The target is an anti-sigma factor antagonist from Pseudonocardiaceae.

Target sequence: MEQGSELVLAGQRGLDPGASDVRMSSVRRGGRMSAQDEQPVIVHASGDVDAVSAPGFERQLRTAFTEAADKGGPVVVDLTEVRFFASVGMSLLVEHHRLGARQGTPLRVVAPARAMVRAMRATTLDQLLDLYPTVQEAVVPESL

Starting nanobody, numbered sequentially along the chain: EVQLVESGGGLVQAGGSLRLSCVASGIDLSNLFIAWYRQPPGNERDWVATILGEFTLYADSVKGRFTVSRDNAKNTLYLQMNSLEPEDTATYYCWDVLRDIWGQGTLVTVSS

Co-folded model of the target and the binder:
């Protein structure tokens, strides 16, 4: 019985009809979403993220979170090509993680340098920020 | 050069309060990524608090009792420690995380 309305987001809430199952439900079922419903917005950073470049990085993050609010997926910040990541960059990640928590948009961080990962673990920021080794892993839908 | 100097440690009875200071030189506190750590006698260093810009995070064991603050005019970070317990006895360190610079530490002893 799926005379349902679509989900408000992208029109998928509420469901597929009938004689099918993986429904979930639908998300169906509240706990289930397709990969199309969780389309990530990817921010690629490179070079130095410091006081000079921070305003540009911040604008990229704001734009990404606005777009992700429409798409229903995470923001993925790809640091793979970043050579230097100053404290202002870390502050921007934490700030936007908190914004994302308020709007229902997860923040996922890809490939921070080993030294940065160790610093985040030693300061317990790794329990706040979701760290991934690759973009491919960060874009896979998963429970939070 | 970057230096961190802790002070304000001492002997206090359980339930009491102390305020530790971490004076920074060679850097502007507005750009700091600093952590407070403590080393209980005979044990490893334990994380206490993280300061990243205006954001702070606390270990569960100290949340609600310890508060970080700063005085930019004095280039100083503070750790206000209230409701102290004997388990808080340790040498307390501030640590510039990205530069990997530690202070020399200040001893806090909490008697029962």
């Amino acid at each position: 019985m799926e005379q349902g309305s679509e989900l408000v987001l992208a029109g998928q809430r509420g469901l597929d009809p009938g004689a099918s199952d993986v429904r979930m439900s639908s998300v169906r079922r509240g706990g289930r979403m397709s990969a199309q419903d969780e389309q990530p917005v990817i921010v690629h950073a490179s070079g130095d993220v410091d006081a000079v470049s921070a305003p540009g990085f911040e604008r990229q993050l704001r734009t990404a979170f606005t777009e992700a609010a429409d798409k229903g997926g995470p923001v993925v910040v790809d640091l793979t090509e970043v050579r230097f990541f100053a404290s202002v960059g870390m502050s921007l990640l934490v700030e936007h993680h908190r914004l994302g928590a308020r709007q229902g948009t997860p923040l996922r961080v890809v490939a921070p340098a080993r030294a940065m990962v160790r610093a985040m673990r030693a300061t317990t920021l790794d329990q706040l920020l979701d760290l991934y080794p690759t973009v491919q892993e960060a874009v896979v839908p998963e429970s939070l | 050069e970057v230096q961190l100097v802790e002070s304000g440690g001492g002997l206090v009875q359980a339930g009491g309060s102390l305020r530790l200071s971490c004076v920074a030189s060679g850097i502007d506190l507005s750009n700091l990524f600093i952590a407070w750590y403590r080393q209980p006698p005979g044990n490893e260093r334990d994380w206490v608090a993280t300061i990243l810009g205006e954001f702070t995070l606390y270990a569960d064991s100290v949340k609600g009792r310890f508060t970080v603050s700063r005085d930019n005019a004095k280039n100083t970070l503070y750790l206000q420690m209230n409701s102290l317990e004997p388990e808080d006895t340790a040498t307390y360190y501030c640590w510039d995380v990205l530069r990997d610079i530690w202070g020399q530490g200040t001893l806090v002893t909490v008697s029962s």

All structures and binding outcomes here were predicted by computer, and none was measured in an experiment.

The first mutant carried N31S, F55Q and V97K, and it was expected to reduce affinity sharply. In the starting nanobody, N31 made a backbone hydrogen bond to the target's S87, F55 lay against target residues V94, R98, L125 and L128, and V97 rested on the target's A119 and T123. The mutant had no reliable placement, perhaps because polar side chains suited those largely nonpolar spots poorly. The starting design remained the incumbent, the best so far.

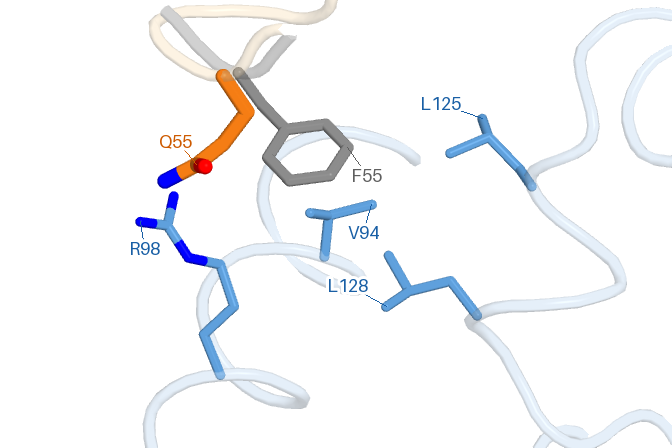
F55Q on the earlier design's pose beside target V94, R98, L125 and L128, with the old side chain gray, the new one orange and target residues blue. Dashes in these pictures mark polar contacts in a single prediction; the text counts only contacts that most of the models share.

Combining N31S, L57I and V97P was also expected to reduce affinity, though less severely. S31 kept the backbone bond, while P97 held on to target A119 and T123 and added a backbone bond to R118. I57, however, only grazed target T124, where leucine had packed. That looser fit may have contributed.

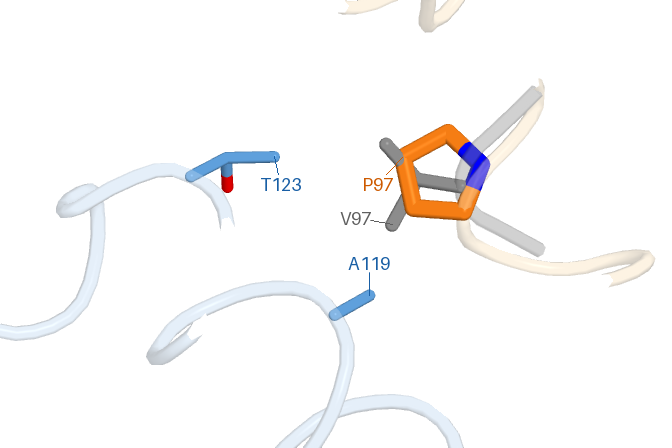
V97P beside target A119 and T123.

A steep drop in affinity was predicted for L52F, F55L and L98N. The binder's L52 had sat on the target's helical M90, S91 and V94, and L98 on A86 and S87. No dependable complex emerged. Adding bulk at 52, removing the ring at 55 or making 98 polar could each have spoiled the packing.

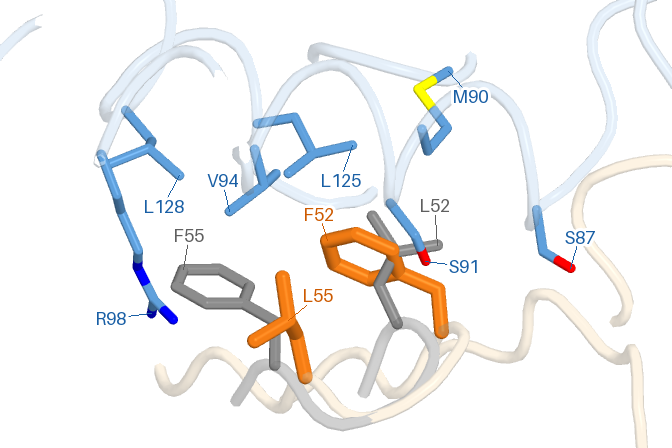
L52F and F55L among target M90, S91, V94, R98, L125 and L128.

T50I, L52Y and L98I were likewise expected to weaken binding greatly, and the mutant could not be placed with confidence. The binder's T50 had both packed on target T123 and hydrogen-bonded to its backbone. Isoleucine lacks the hydroxyl for that bond, and tyrosine may have been too large for position 52.

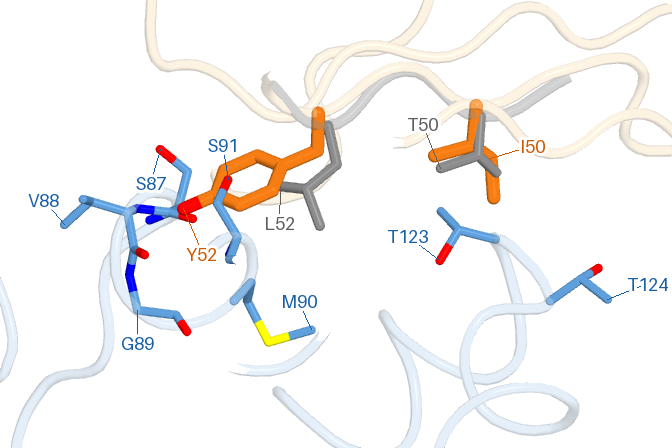
L52Y and T50I on the earlier pose, near target M90, S91 and T123.

With F33I, F55H and L57M, expected affinity fell far below the incumbent's. The binder's F33, in CDR1, had covered target M90, T123 and L125. Histidine kept a ring at 55, but a smaller, more polar one that may have suited the nearby leucines less well. Without a trustworthy structure, the cause stayed open.

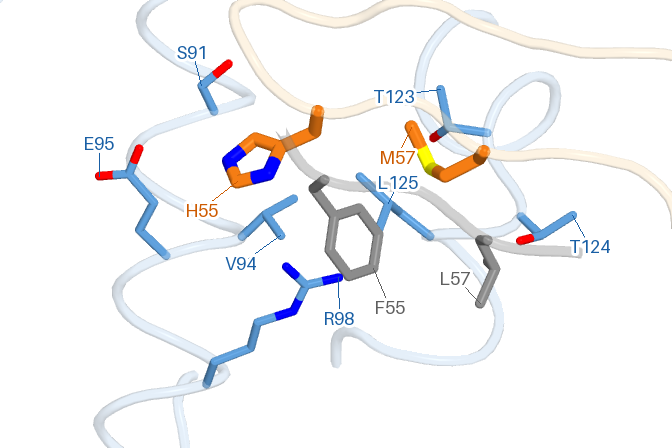
F55H and L57M near target V94, R98, T124 and L125.

The next mutant, L32S with F55Y and L98M, was expected to reduce affinity. Y55 reached the same target residues as phenylalanine, but M98 made only glancing contact. Elsewhere, T50 lost its bond to target T123, L52 lost target V94, and L57 slid from target T124 to L125. The cost seemed to lie in a general loosening.

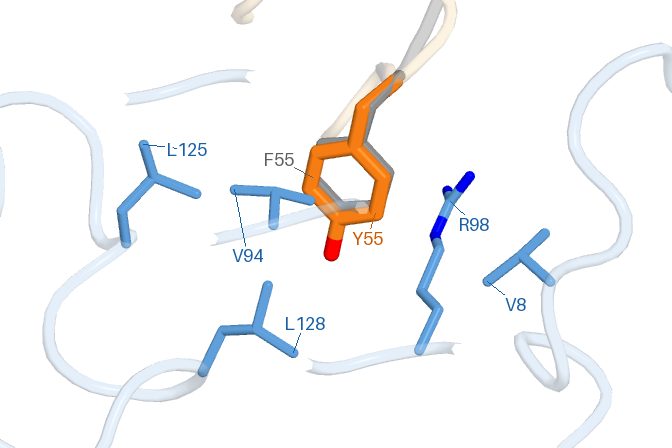
F55Y with target V94, R98, L125 and L128, the old binder overlaid on the new pose.

D28T, S30G and E54D were expected to leave affinity about the same. None of these binder positions touched the target steadily before or after, which probably explained the tolerance, although L57 again traded target T124 for L125. The edits were not carried forward.

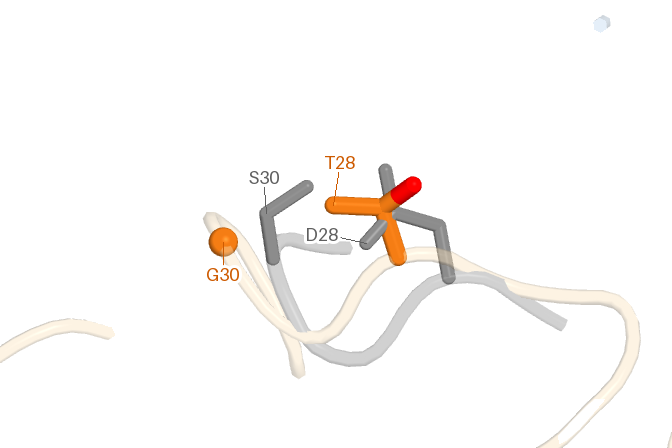
D28T and S30G, with no target residue close enough to draw.

F33L, L52I and L98M together were expected to enhance affinity. L33 gave up target M90 but kept T123 and L125, and its backbone took over the bond to S87 from the binder's N31. I52 retained target M90, S91 and V94 and extended to S87 and L125, while M98 touched only lightly. The binder's L57 also packed on target L125.

A smaller residue at 33 and a differently branched one at 52 may have let the loops sit more snugly against the helix. This mutant became the incumbent, with all three edits kept.

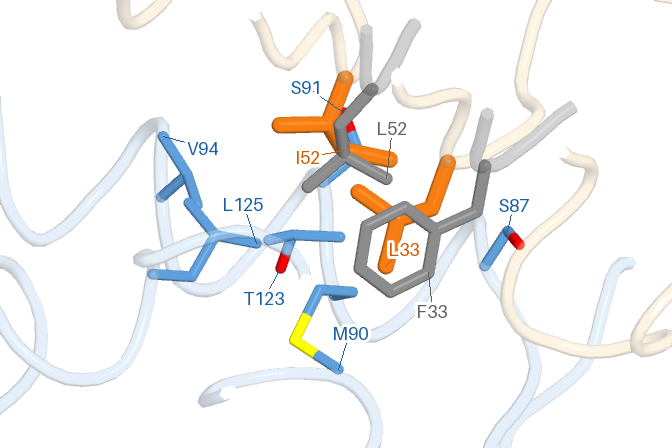
L52I and F33L against target S87, M90, S91, V94, T123 and L125.

On that background, N31Q, F55R and V97D were expected to cut affinity heavily, and no credible binding arrangement appeared. Arginine at 55 would have faced the like charge of target R98, and aspartate at 97 would have brought a charge to the snug site on target A119 and T123. Either could have been costly.

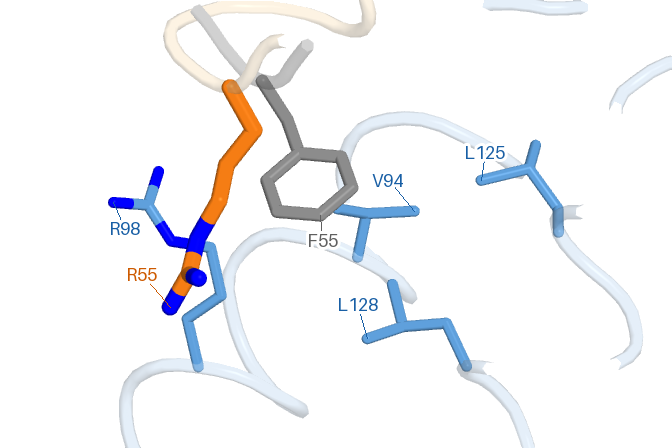
F55R on the earlier pose, beside target V94, R98, L125 and L128.

For I52L, L57Y and V97I, the prediction was a large loss of affinity. All three stayed hydrophobic or aromatic, yet the complex became too uncertain to read. The edits undid the isoleucine at 52 and added bulk where the binder met target L125, A119 and T123, suggesting that shape mattered as well as greasiness.

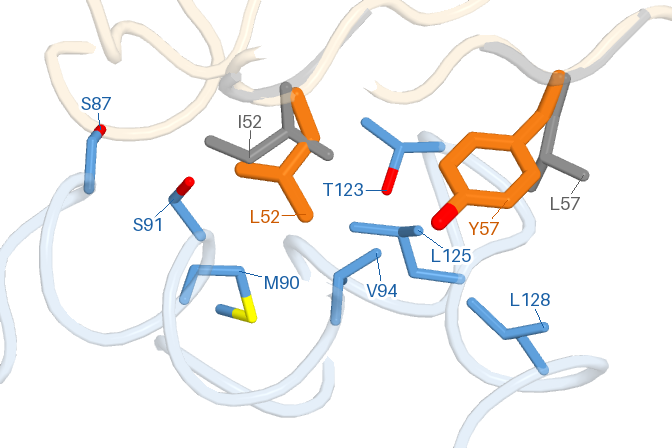
I52L and L57Y on the earlier pose, near target M90, V94, T123 and L125.

N31Y, L32H and F55D were expected to reduce affinity drastically. Positions 31 and 32 stayed at the fringe of the interface as the nanobody shifted. D55 formed a salt bridge with target R98 and still touched V94, but lost L125 and L128. The charge pair apparently could not make up for the ring's hydrophobic coverage.

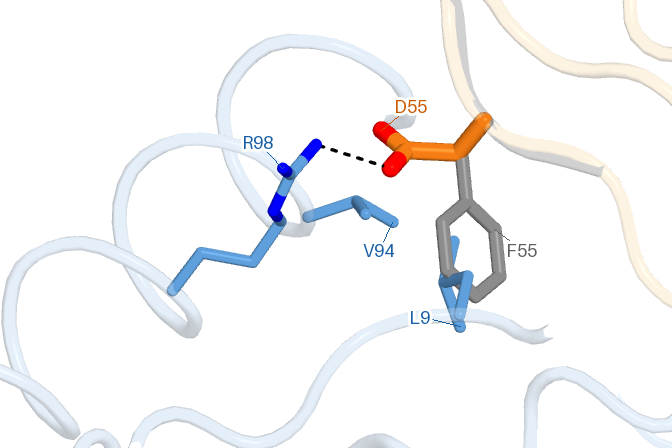
F55D with target V94 and R98, the old binder overlaid on the new pose.

Much weaker binding was also expected from L32F, G53Q and F55Y, which yielded no convincing complex. The binder's L32 and G53 had only brushed target S87 and S91, respectively. Tyrosine at 55 had preserved its contacts in an earlier mutant, so crowding from the larger side chains at 32 and 53 was a plausible contributor.

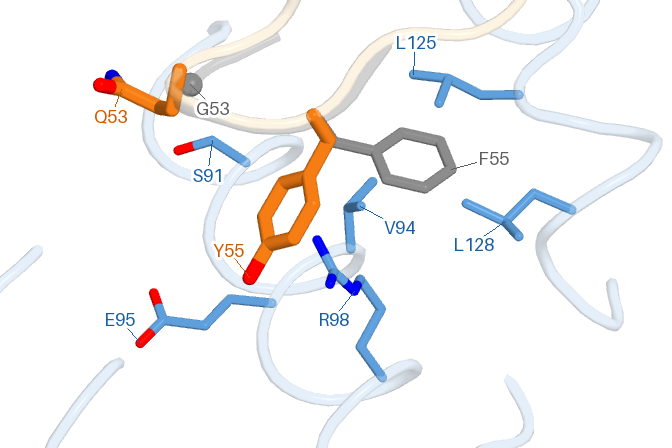
F55Y and G53Q near target S91, V94, R98, L125 and L128.

L32S, L33F and I52L, the last two restoring starting residues, were expected to lower affinity. S32 stayed marginal. F33 regained target M90 but lost the backbone bond to S87, and L52 shrank back to target M90 and S91. This fitted the idea that L33 and I52 had helped the incumbent.

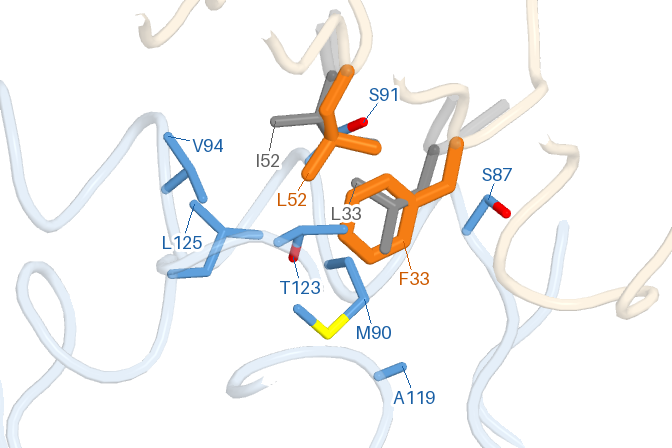
I52L and L33F beside target S87, M90, S91, V94, T123 and L125.

The combination of L32I, I52Y and G53S was expected to reduce affinity by a wide margin. As with the earlier aromatic replacements at binder position 52, no reliable placement was found. The helix face around target M90, S91 and V94 may have had too little room for a ring, though these edits never came alone.

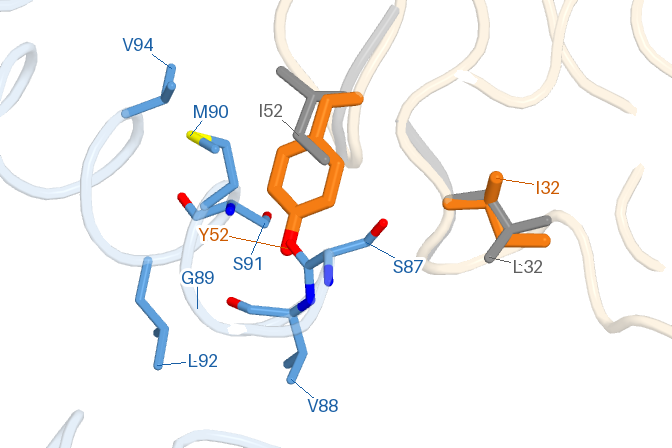
I52Y and L32I on the earlier pose, near target S87, M90, S91 and V94.

T50K, F55V and V97G brought a severe fall in expected affinity, and the nanobody bound in a different way. K50 left target T123 for salt bridges with E58 and E95, close to the like charge of R62. V55 moved to target A51 and V88, and the backbone of G97 bonded to target R98. These contacts evidently made a poor substitute for the original packing.

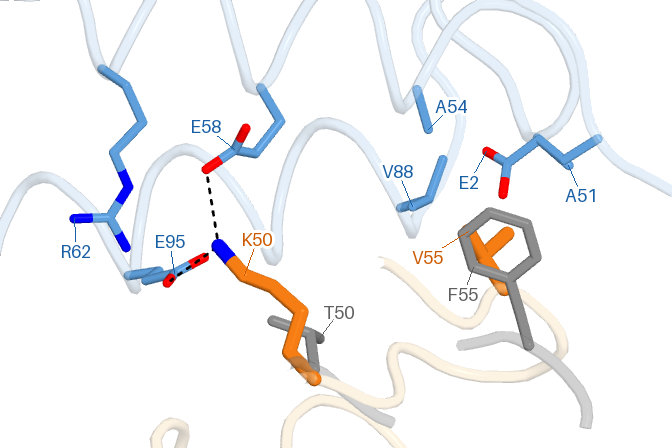
F55V and T50K with target A51, E58, R62, V88 and E95, the old binder overlaid on the new pose.

D28T with L33F and I52L was expected to weaken binding. T28 stayed clear of the target, but the nanobody shifted: F33 packed on target S87 without the backbone bond, and both L52 and L57 were out of contact with target L125. Since position 28 appeared uninvolved, this strengthened the case for L33 and I52 as a pair, without separating them.

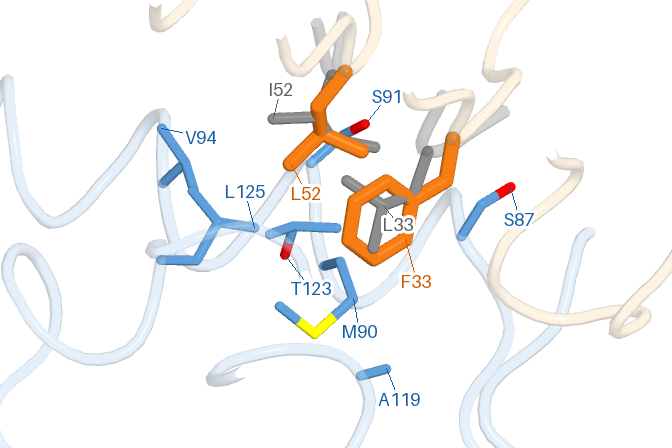
I52L and L33F with target S87, M90, V94, T123 and L125.

Affinity was expected to fall steeply with L32N, A35G and T50S, and the complex could not be modelled confidently. Serine kept a hydroxyl at binder position 50 but lacked threonine's methyl group, while glycine removed A35's slight touch on target T123. Both may have thinned the packing around that residue.

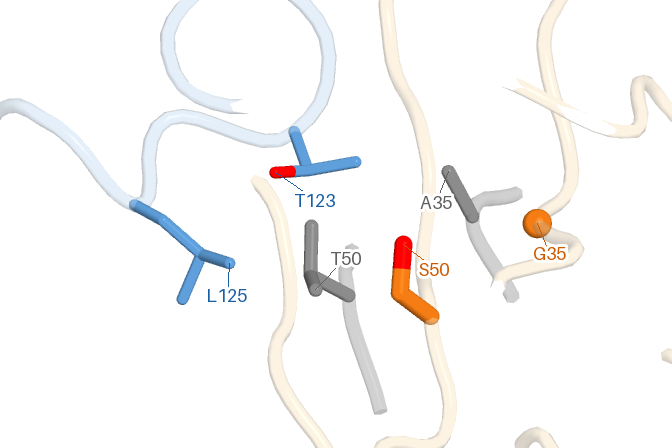
T50S and A35G near target T123 and L125.

L32V, E54D and L57R were expected to enhance affinity. V32 remained peripheral, but D54 formed a salt bridge with target R98, which the longer glutamate had not steadily reached. R57 exchanged leucine's contact with target L125 for packing on T124 and hydrogen bonds to T124 and Q127. In addition, N31 bonded to target S91 and M98 settled on target S87 and M90, while I52 let go of target S87 and L125.

The new polar links probably helped by flanking the hydrophobic center while leaving F55 in place. E54D had made no such bridge in its earlier mutant, so its value seemed to depend on context. All three edits were carried forward.

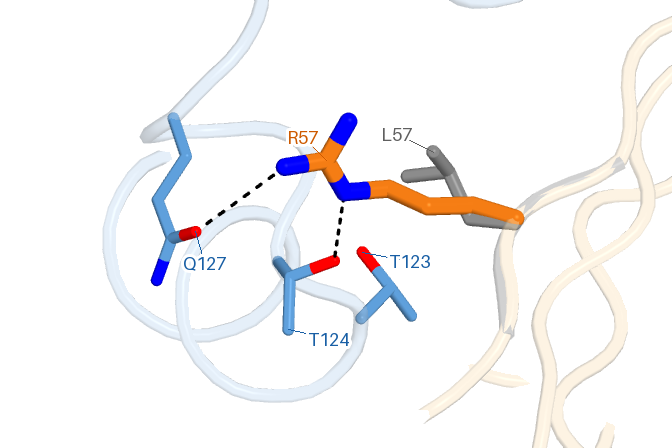
L57R with target T123, T124 and Q127, the old binder overlaid on the new pose.

That mutant was the best overall, with a confidently modelled interface and far higher predicted affinity than the start. It carried L32V, F33L, L52I, E54D, L57R and L98M.

Final sequence: EVQLVESGGGLVQAGGSLRLSCVASGIDLSNVLIAWYRQPPGNERDWVATIIGDFTRYADSVKGRFTVSRDNAKNTLYLQMNSLEPEDTATYYCWDVMRDIWGQGTLVTVSS

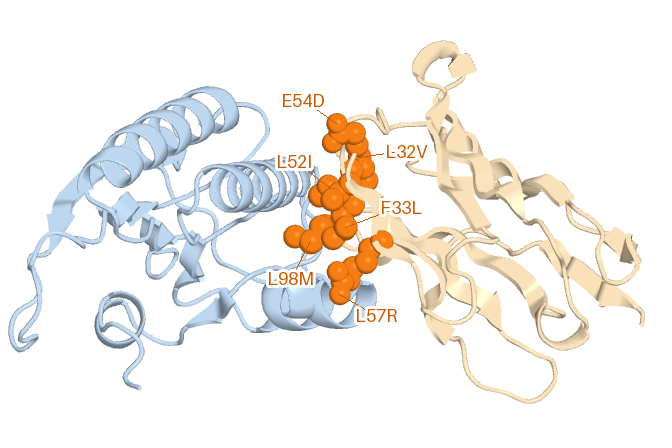
The whole final complex, with the target pale blue, the binder pale orange and side chains that differ from the start as orange spheres.

The predictions favored a closely fitted hydrophobic center on this target. That meant phenylalanine at binder position 55 over target V94, R98, L125 and L128, with leucine at 33 and isoleucine at 52 covering the stretch from target M90 to L125. Around target A119 through T124, they favored keeping a compact V97 and the packing and hydrogen bonding of T50. The binder's Y37, W47 and W95 also contacted this segment, though they were never varied.

At the rim, the best design placed an aspartate at 54 opposite target R98, an arginine at 57 reaching target T124 and Q127, and a methionine at 98 on target S87 and M90. The predictions disfavored mutants that replaced F55, T50 or V97, particularly with charged residues, or that put a ring at 52. Because edits always came in groups, these preferences are inferences from the overall pattern.